A shallow protein surface that mixes greasy side chains with acidic and polar groups poses a double problem: a binder has to cover the hydrophobic parts without stripping water from polar atoms that it cannot pair. The site studied here, on S100 calcium-binding protein beta, was such a mixture, formed by several helices and neighbouring loops.

Target sequence: MTDLETSMATIIAVFHKYAEREGDKHKLKKSELKDLINDELPNLLGHVKDQATLDGLMESLDADGDAECDFQEFMTFVTMVTICCHEF

Starting nanobody sequence: QVQLVESGGGLVQAGGSLRLSCAASGATFRILRWTWFRQAPGKEREFVAAVDSIGGTTTYLPSVKGRFTISRDNAKNTVYLQMSSLKPEDTAVYYCGGLFLLGGPHLELIFYWGQGTQVTVSS

This is the structural model for those sequences.
């Protein structure tokens, strides 16, 4: 596999690693998203330090109001962060 | 650090229009996504609309799609919510929110909330 293909496969695997911990195996709960950010992105984003940020992030990604983040919403988040990191 | 200042709320009759604004000011930042929320008395806060800062992708609560338009002016660090064909059920306190990356040796992800602006739609 190429570097790009490996990277995409890793992103998918990381999503499922955290989504499969509880409840719906195809969605991230707020706690699972927090754990993912803090454990997988600490060098890019640091640790999410307050509940208001976690609440705001989840609510801003969760347009359908189910309090969970699906893969498409997760990829939107990854895209936003990647683009901002590229431009910083 | 970053302050969000909302404006544009008020009283309007059903079928009317309002335009909300929210401006960000403060230290070095990049905004990832602007979001509008609303909260009616006795209800939980709900998502209304969002716009991504890059690419301009918009997302709407289904009940407002076609009536509300979110837009942004990156040069002014401002988001707008144009509300048309307003209904009494749109009555709520409207909050802007922003997902930010703050600059520094390590980026910091943070979400800032506005204080809210009242929108009242009379029948």

All structures and effects on binding came from computation rather than experiment. Residues are numbered sequentially along each chain, not by an antibody scheme. Every mutation was made in the binder and judged against the current lead, the best design up to that point.

Trial 1 changed Phe29 to Trp in CDR1, where the phenylalanine had no stable contact with the target. Affinity was expected to stay about the same. The tryptophan found no partner either, so the larger ring probably had nothing to offer, and it was not kept.

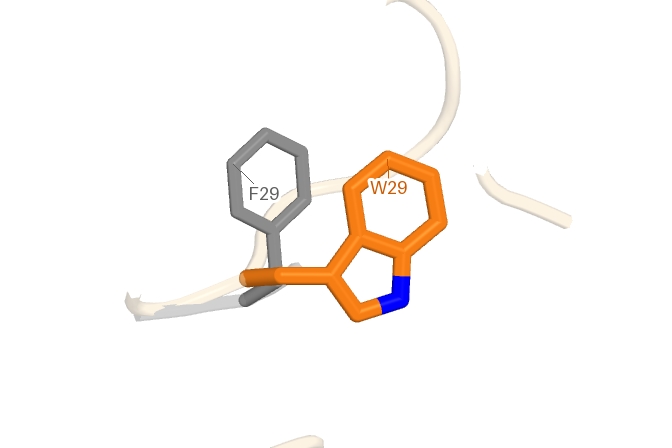
Phe29 to Trp is shown with the old side chain gray and the new one orange; target residues, blue in close-ups, are too distant to appear here. These views use one predicted model apiece and draw its polar contacts as dashes; the description keeps to bonds found in a majority of the models.

Trial 2 combined Gly103 to Ala and Glu108 to Gln in CDR3. The glycine had grazed target Phe88, and the glutamate target Leu45 and Lys49. The pair was about level by the score and was set aside. Ala103 packed against target Phe88 and Gln108 still brushed Leu45, but that small gain in packing apparently counted for little.

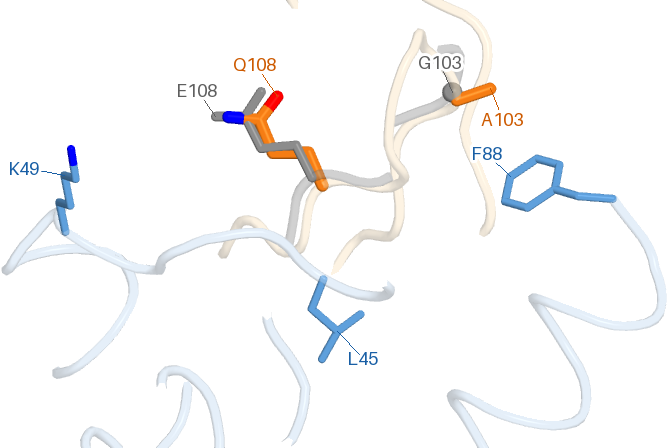
Gly103 to Ala and Glu108 to Gln are shown with target Leu45, Lys49 and Phe88.

Trial 3 made two CDR1 mutations, Phe29 to Ser and Thr35 to Trp. Of the old residues only the threonine touched the target, at Ser60. The variant was inferior by the score and was dropped. It could not be placed reliably on the target. A bulky indole may have crowded the helix at target Ser60, although neither mutation was tested alone.

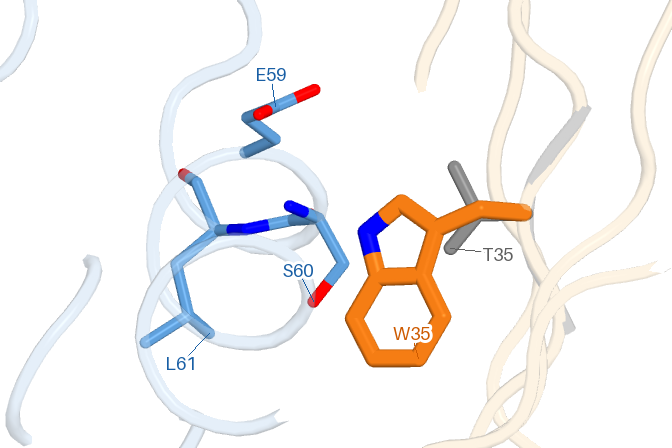
Thr35 to Trp is overlaid on the earlier design's pose, beside target Glu59, Ser60 and Leu61.

Trial 4 changed Ile31 to Gly, at a CDR1 position with no lasting target contact. This was expected to reduce affinity, so the isoleucine stayed. No dependable binding arrangement emerged to explain the loss. Glycine frees the backbone, and the loop may have needed the isoleucine to hold its shape.

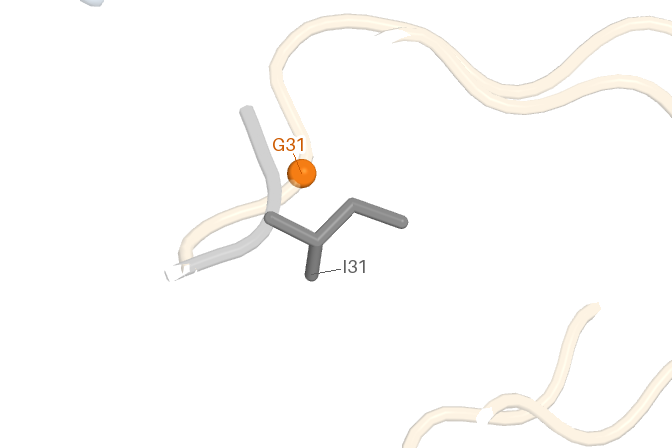
Ile31 to Gly is shown with no target residue near enough to draw.

Trial 5 changed Ile110 to Lys in CDR3, where the isoleucine had only skimmed target Thr53. The mutation was expected to enhance affinity, and the variant became the current lead. Lys110 lightly touched target Asp50 and Thr53, while binder Arg30 gained packing against target Cys84. A positive charge near the aspartate was a plausible cause, though the contact was loose.

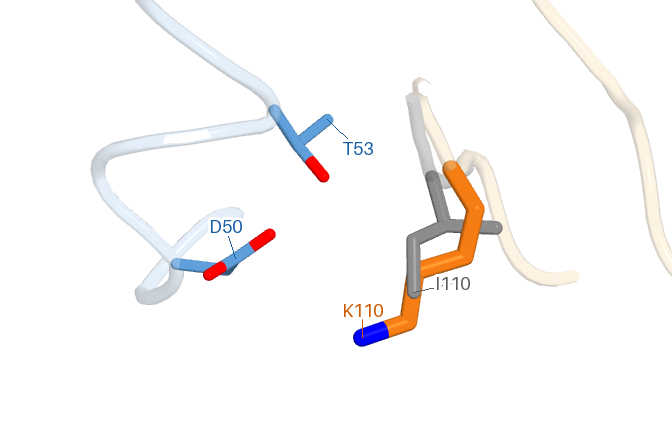
Ile110 to Lys is shown with target Asp50 and Thr53.

Trial 6 changed Ile54 to Leu in CDR2, replacing a residue that rested on target Ile83. By the score there was little difference, and the current lead stood. The leucine lay against target Thr76, Thr79 and Met80 instead, seemingly trading one patch for another of similar value.

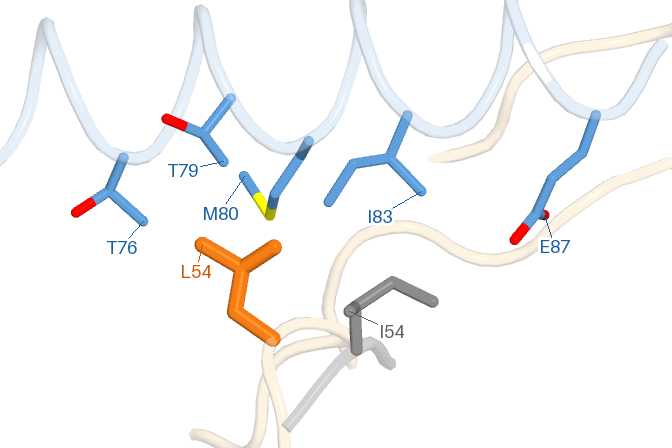
Ile54 to Leu is shown among target Thr76, Thr79, Met80, Ile83 and Glu87.

Trial 7 changed Leu107 to Asn in CDR3, where the leucine had leaned on target Phe88. The variant was far superior by the score and became the current lead. Asn107 formed a hydrogen bond to the backbone of target Leu44. Binder Leu101 moved from target Cys84 to Leu45, and binder Leu109 gained target Val48. The small amide probably suited the exposed backbone there and let the neighbouring leucines settle into better packing.

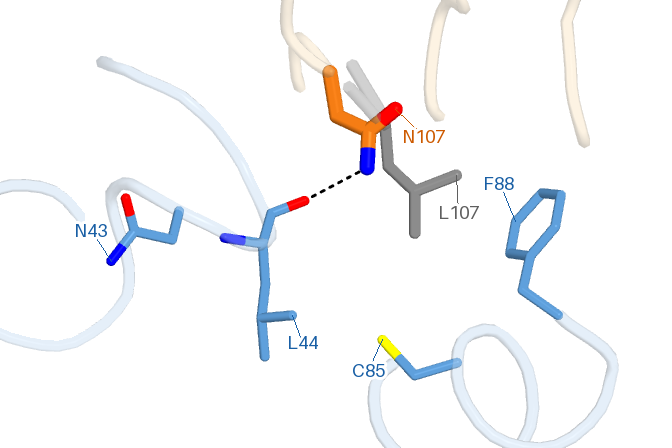
Leu107 to Asn is shown with target Asn43, Leu44, Cys85 and Phe88.

Trial 8 paired Arg30 to Ile in CDR1 with Leu99 to Ile in CDR3. The arginine had packed against target Cys84 and Phe88, hydrogen-bonded to the Cys84 backbone and formed a salt bridge with Glu87; the leucine had touched target Leu57. Predicted affinity hardly moved, and the pair was not adopted. Ile30 kept the packing without the polar bonds, Ile99 added target Ser60, and binder Thr35 gained a hydrogen bond to that serine. Either gains and losses cancelled, or the arginine's polar bonds were worth little.

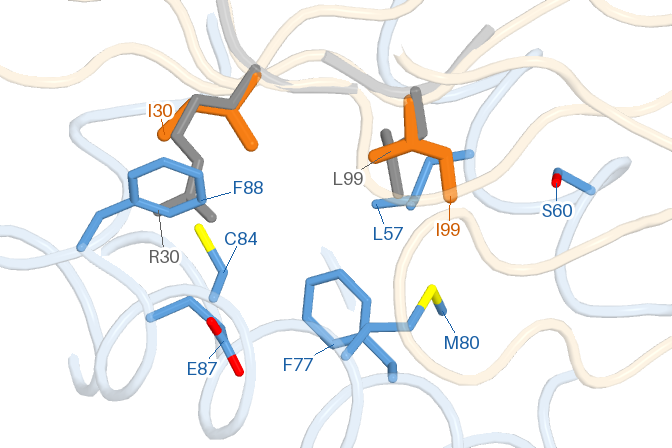
Arg30 to Ile and Leu99 to Ile are shown with target residues including Leu57, Ser60, Cys84, Glu87 and Phe88.

Trial 9 changed Leu101 to Ile and Leu109 to Val in CDR3. Both leucines had contacted target Leu45, and Leu109 also shared a backbone hydrogen bond with it and reached target Val48 and Phe77. Together the mutations were expected to reduce affinity greatly, and both were discarded. Ile101 touched target Leu45 and Cys84, whereas Val109 kept only its packing with Leu45. The shorter reach of valine was the likelier culprit, but the two effects were not separated.

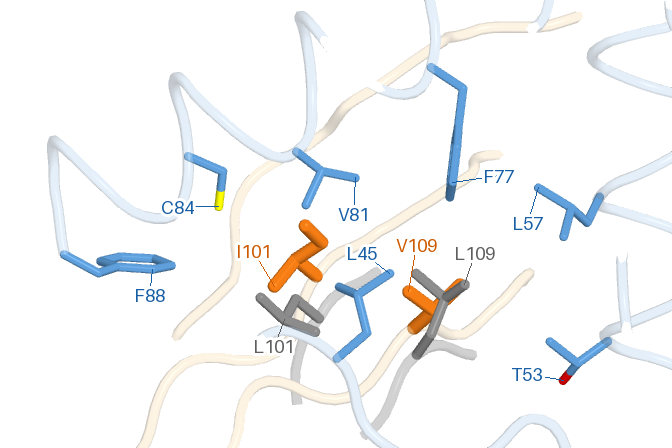
Leu101 to Ile and Leu109 to Val are shown with target residues including Leu45, Phe77 and Cys84.

Trial 10 tested Leu99 to Ile alone, at the contact with target Leu57. The result was a near tie by the score, so leucine remained. Packing against target Ser60 and the hydrogen bond from binder Thr35 reappeared, evidently with little benefit. This suggested that the arginine in trial 8 had been cheap to lose.

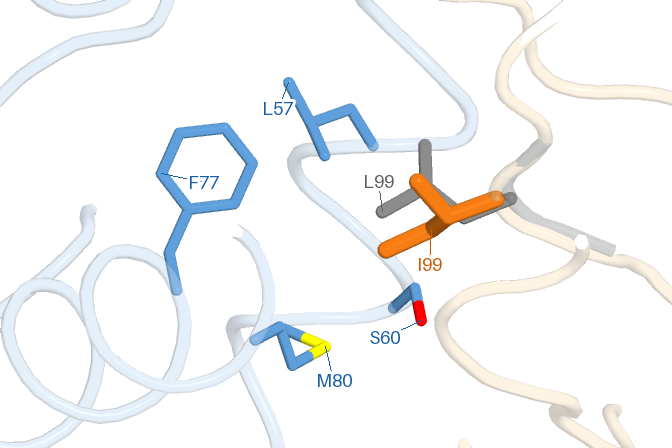
Leu99 to Ile is shown with target Leu57, Ser60, Phe77 and Met80.

Trial 11 combined Arg30 to Ile with Ile54 to Leu. The arginine had engaged target Cys84, Glu87 and Phe88, and Ile54 had rested against target Ile83 and Glu87. This variant was superior by the score and became the current lead. Both new side chains packed against target Cys84 and Phe88, with Leu54 also holding Ile83. Neither mutation had helped in its earlier setting, so they may have worked together as one hydrophobic patch, although the binder had also gained Asn107 since trial 6.

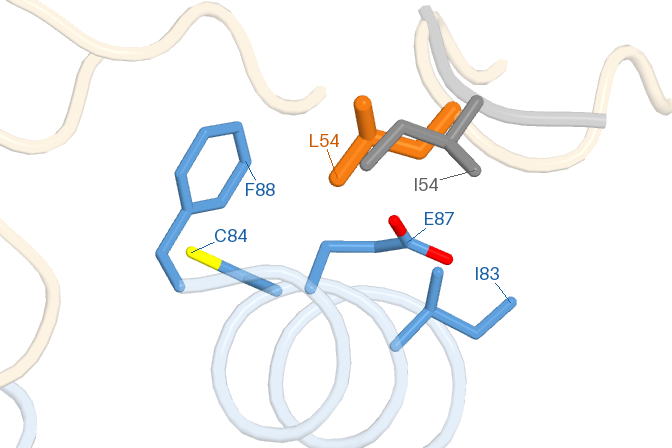
Ile54 to Leu is shown with target Ile83, Cys84, Glu87 and Phe88.

Trial 12 changed Asn107 to Leu, restoring the starting residue. In the current lead the asparagine only brushed target Leu44, Leu45 and Gly46. The reversion was far inferior by the score and was rejected. Leucine brushed the same residues, but target Leu45 lost both its packing with binder Leu101 and its backbone hydrogen bond with binder Leu109. The asparagine therefore seemed to matter more for the seating of the loop than for any bond of its own.

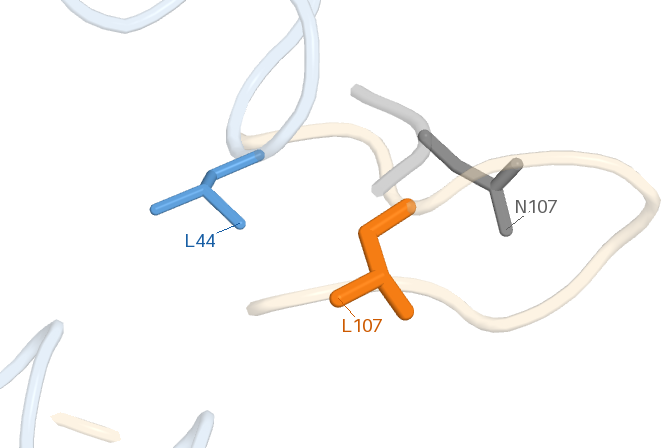
Asn107 to Leu is shown beside target Leu44.

Trial 13 tried Leu99 to Ile in the updated background, where the leucine still met target Leu57. Expected affinity was essentially unchanged, and the mutation was left out. The isoleucine again added target Ser60, and binder Leu32 gained target Met80. Either isomer appeared to fill this space adequately.

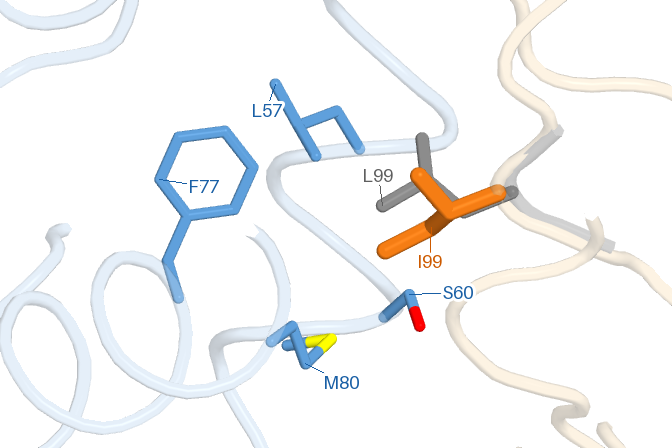
Target Leu57, Ser60, Phe77 and Met80 are drawn around Leu99 to Ile.

Trial 14 joined Leu99 to Ile with His106 to Gly in CDR3. The leucine had sat against target Leu57, and the histidine had grazed target Asn43. The variant was neither superior nor inferior by the score and was not kept. Ile99 behaved as before, and Gly106 made a backbone hydrogen bond with target Leu44. The cost of ordering a more flexible loop may have offset that bond.

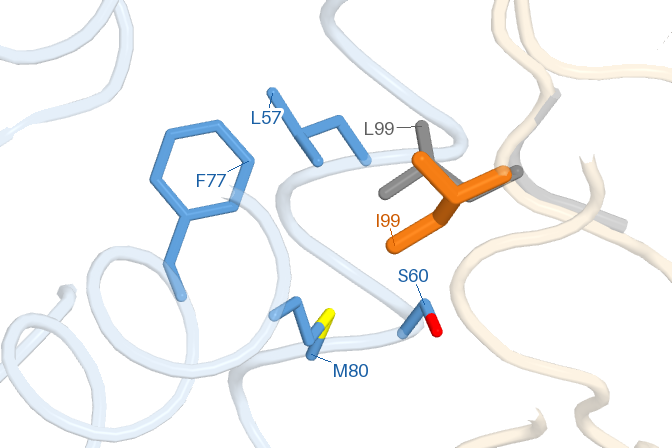
The Leu99 to Ile mutation is shown near target Leu57, Ser60, Phe77 and Met80.

Trial 15 changed Phe100 to Val, at a CDR3 position without a persistent target contact. No real change in affinity was predicted, and the current lead was retained. Valine likewise stayed clear of the target, which probably explained the tolerance.

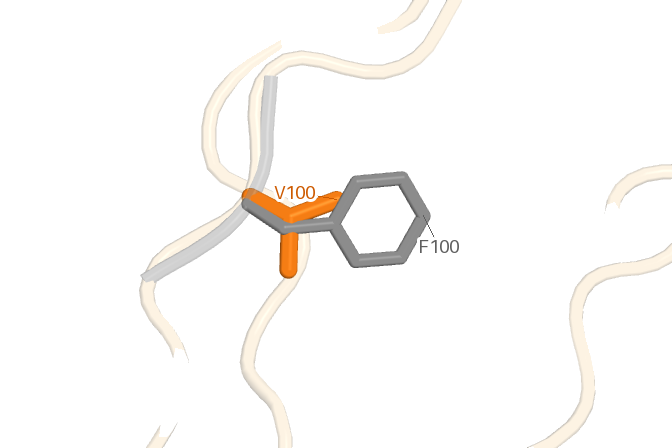
Phe100 to Val is shown with no target residue within drawing range.

Trial 16 changed Phe111 to Asn in CDR3. The phenylalanine had lain across target Thr53, Gly56 and Ser60, with its backbone hydrogen-bonded to Thr53. The mutation was expected to reduce affinity sharply and was discarded. No trustworthy bound structure was obtained. A glycine leaves a flat hollow on a helix, and a small polar amide presumably could not cover it as the ring had.

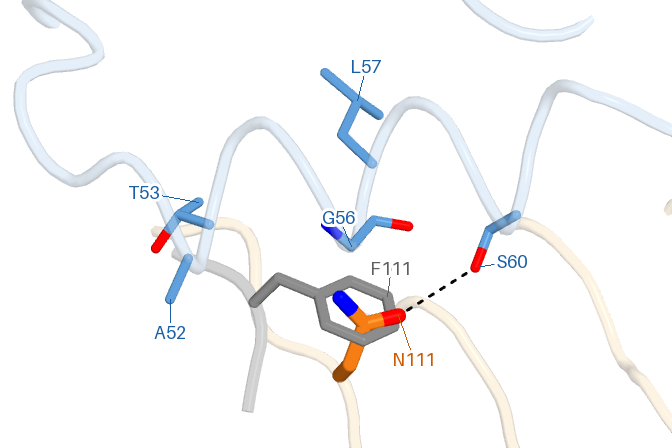
Phe111 to Asn is shown with target Ala52, Thr53, Gly56, Leu57 and Ser60.

The best design was the one from trial 11, carrying Arg30 to Ile, Ile54 to Leu, Leu107 to Asn and Ile110 to Lys. It was far superior to the start by the score, and its interface was predicted with moderate confidence.

Final sequence: QVQLVESGGGLVQAGGSLRLSCAASGATFIILRWTWFRQAPGKEREFVAAVDSLGGTTTYLPSVKGRFTISRDNAKNTVYLQMSSLKPEDTAVYYCGGLFLLGGPHNELKFYWGQGTQVTVSS

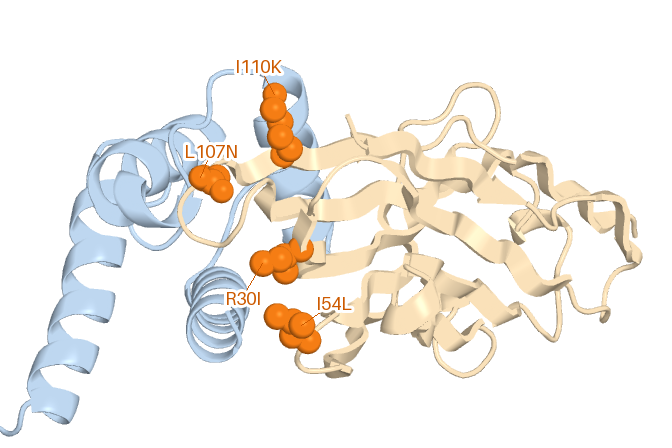
The final complex is shown with the target pale blue, the binder pale orange and the mutated side chains as orange spheres.

The predictions favored hydrophobic coverage of three areas. Binder Leu101 and Leu109 covered target Leu45, with Leu109 extending to Val48 and Phe77. The aromatic binder residues Phe111 and Trp113 lay over target Gly56, beside a leucine or isoleucine at binder position 99 against target Leu57. Binder Ile30 and Leu54 together covered target Cys84 and Phe88.

Polar residues were favored at the margins: asparagine at binder position 107, near the backbone of target Leu44, and lysine at 110, which formed a salt bridge with target Asp50 in the final model. Framework residues Phe37, Arg45 and Phe47 of the binder also met the target around Glu59 and Ser60, though they, like Trp113, were never varied.

The predictions disfavored leucine at binder position 107, asparagine at 111 and glycine at 31, as well as the pairings of Ile101 with Val109 and Ser29 with Trp35. An extra contact alone often left predicted affinity unchanged, whereas the large shifts accompanied changes in how CDR3 met the target.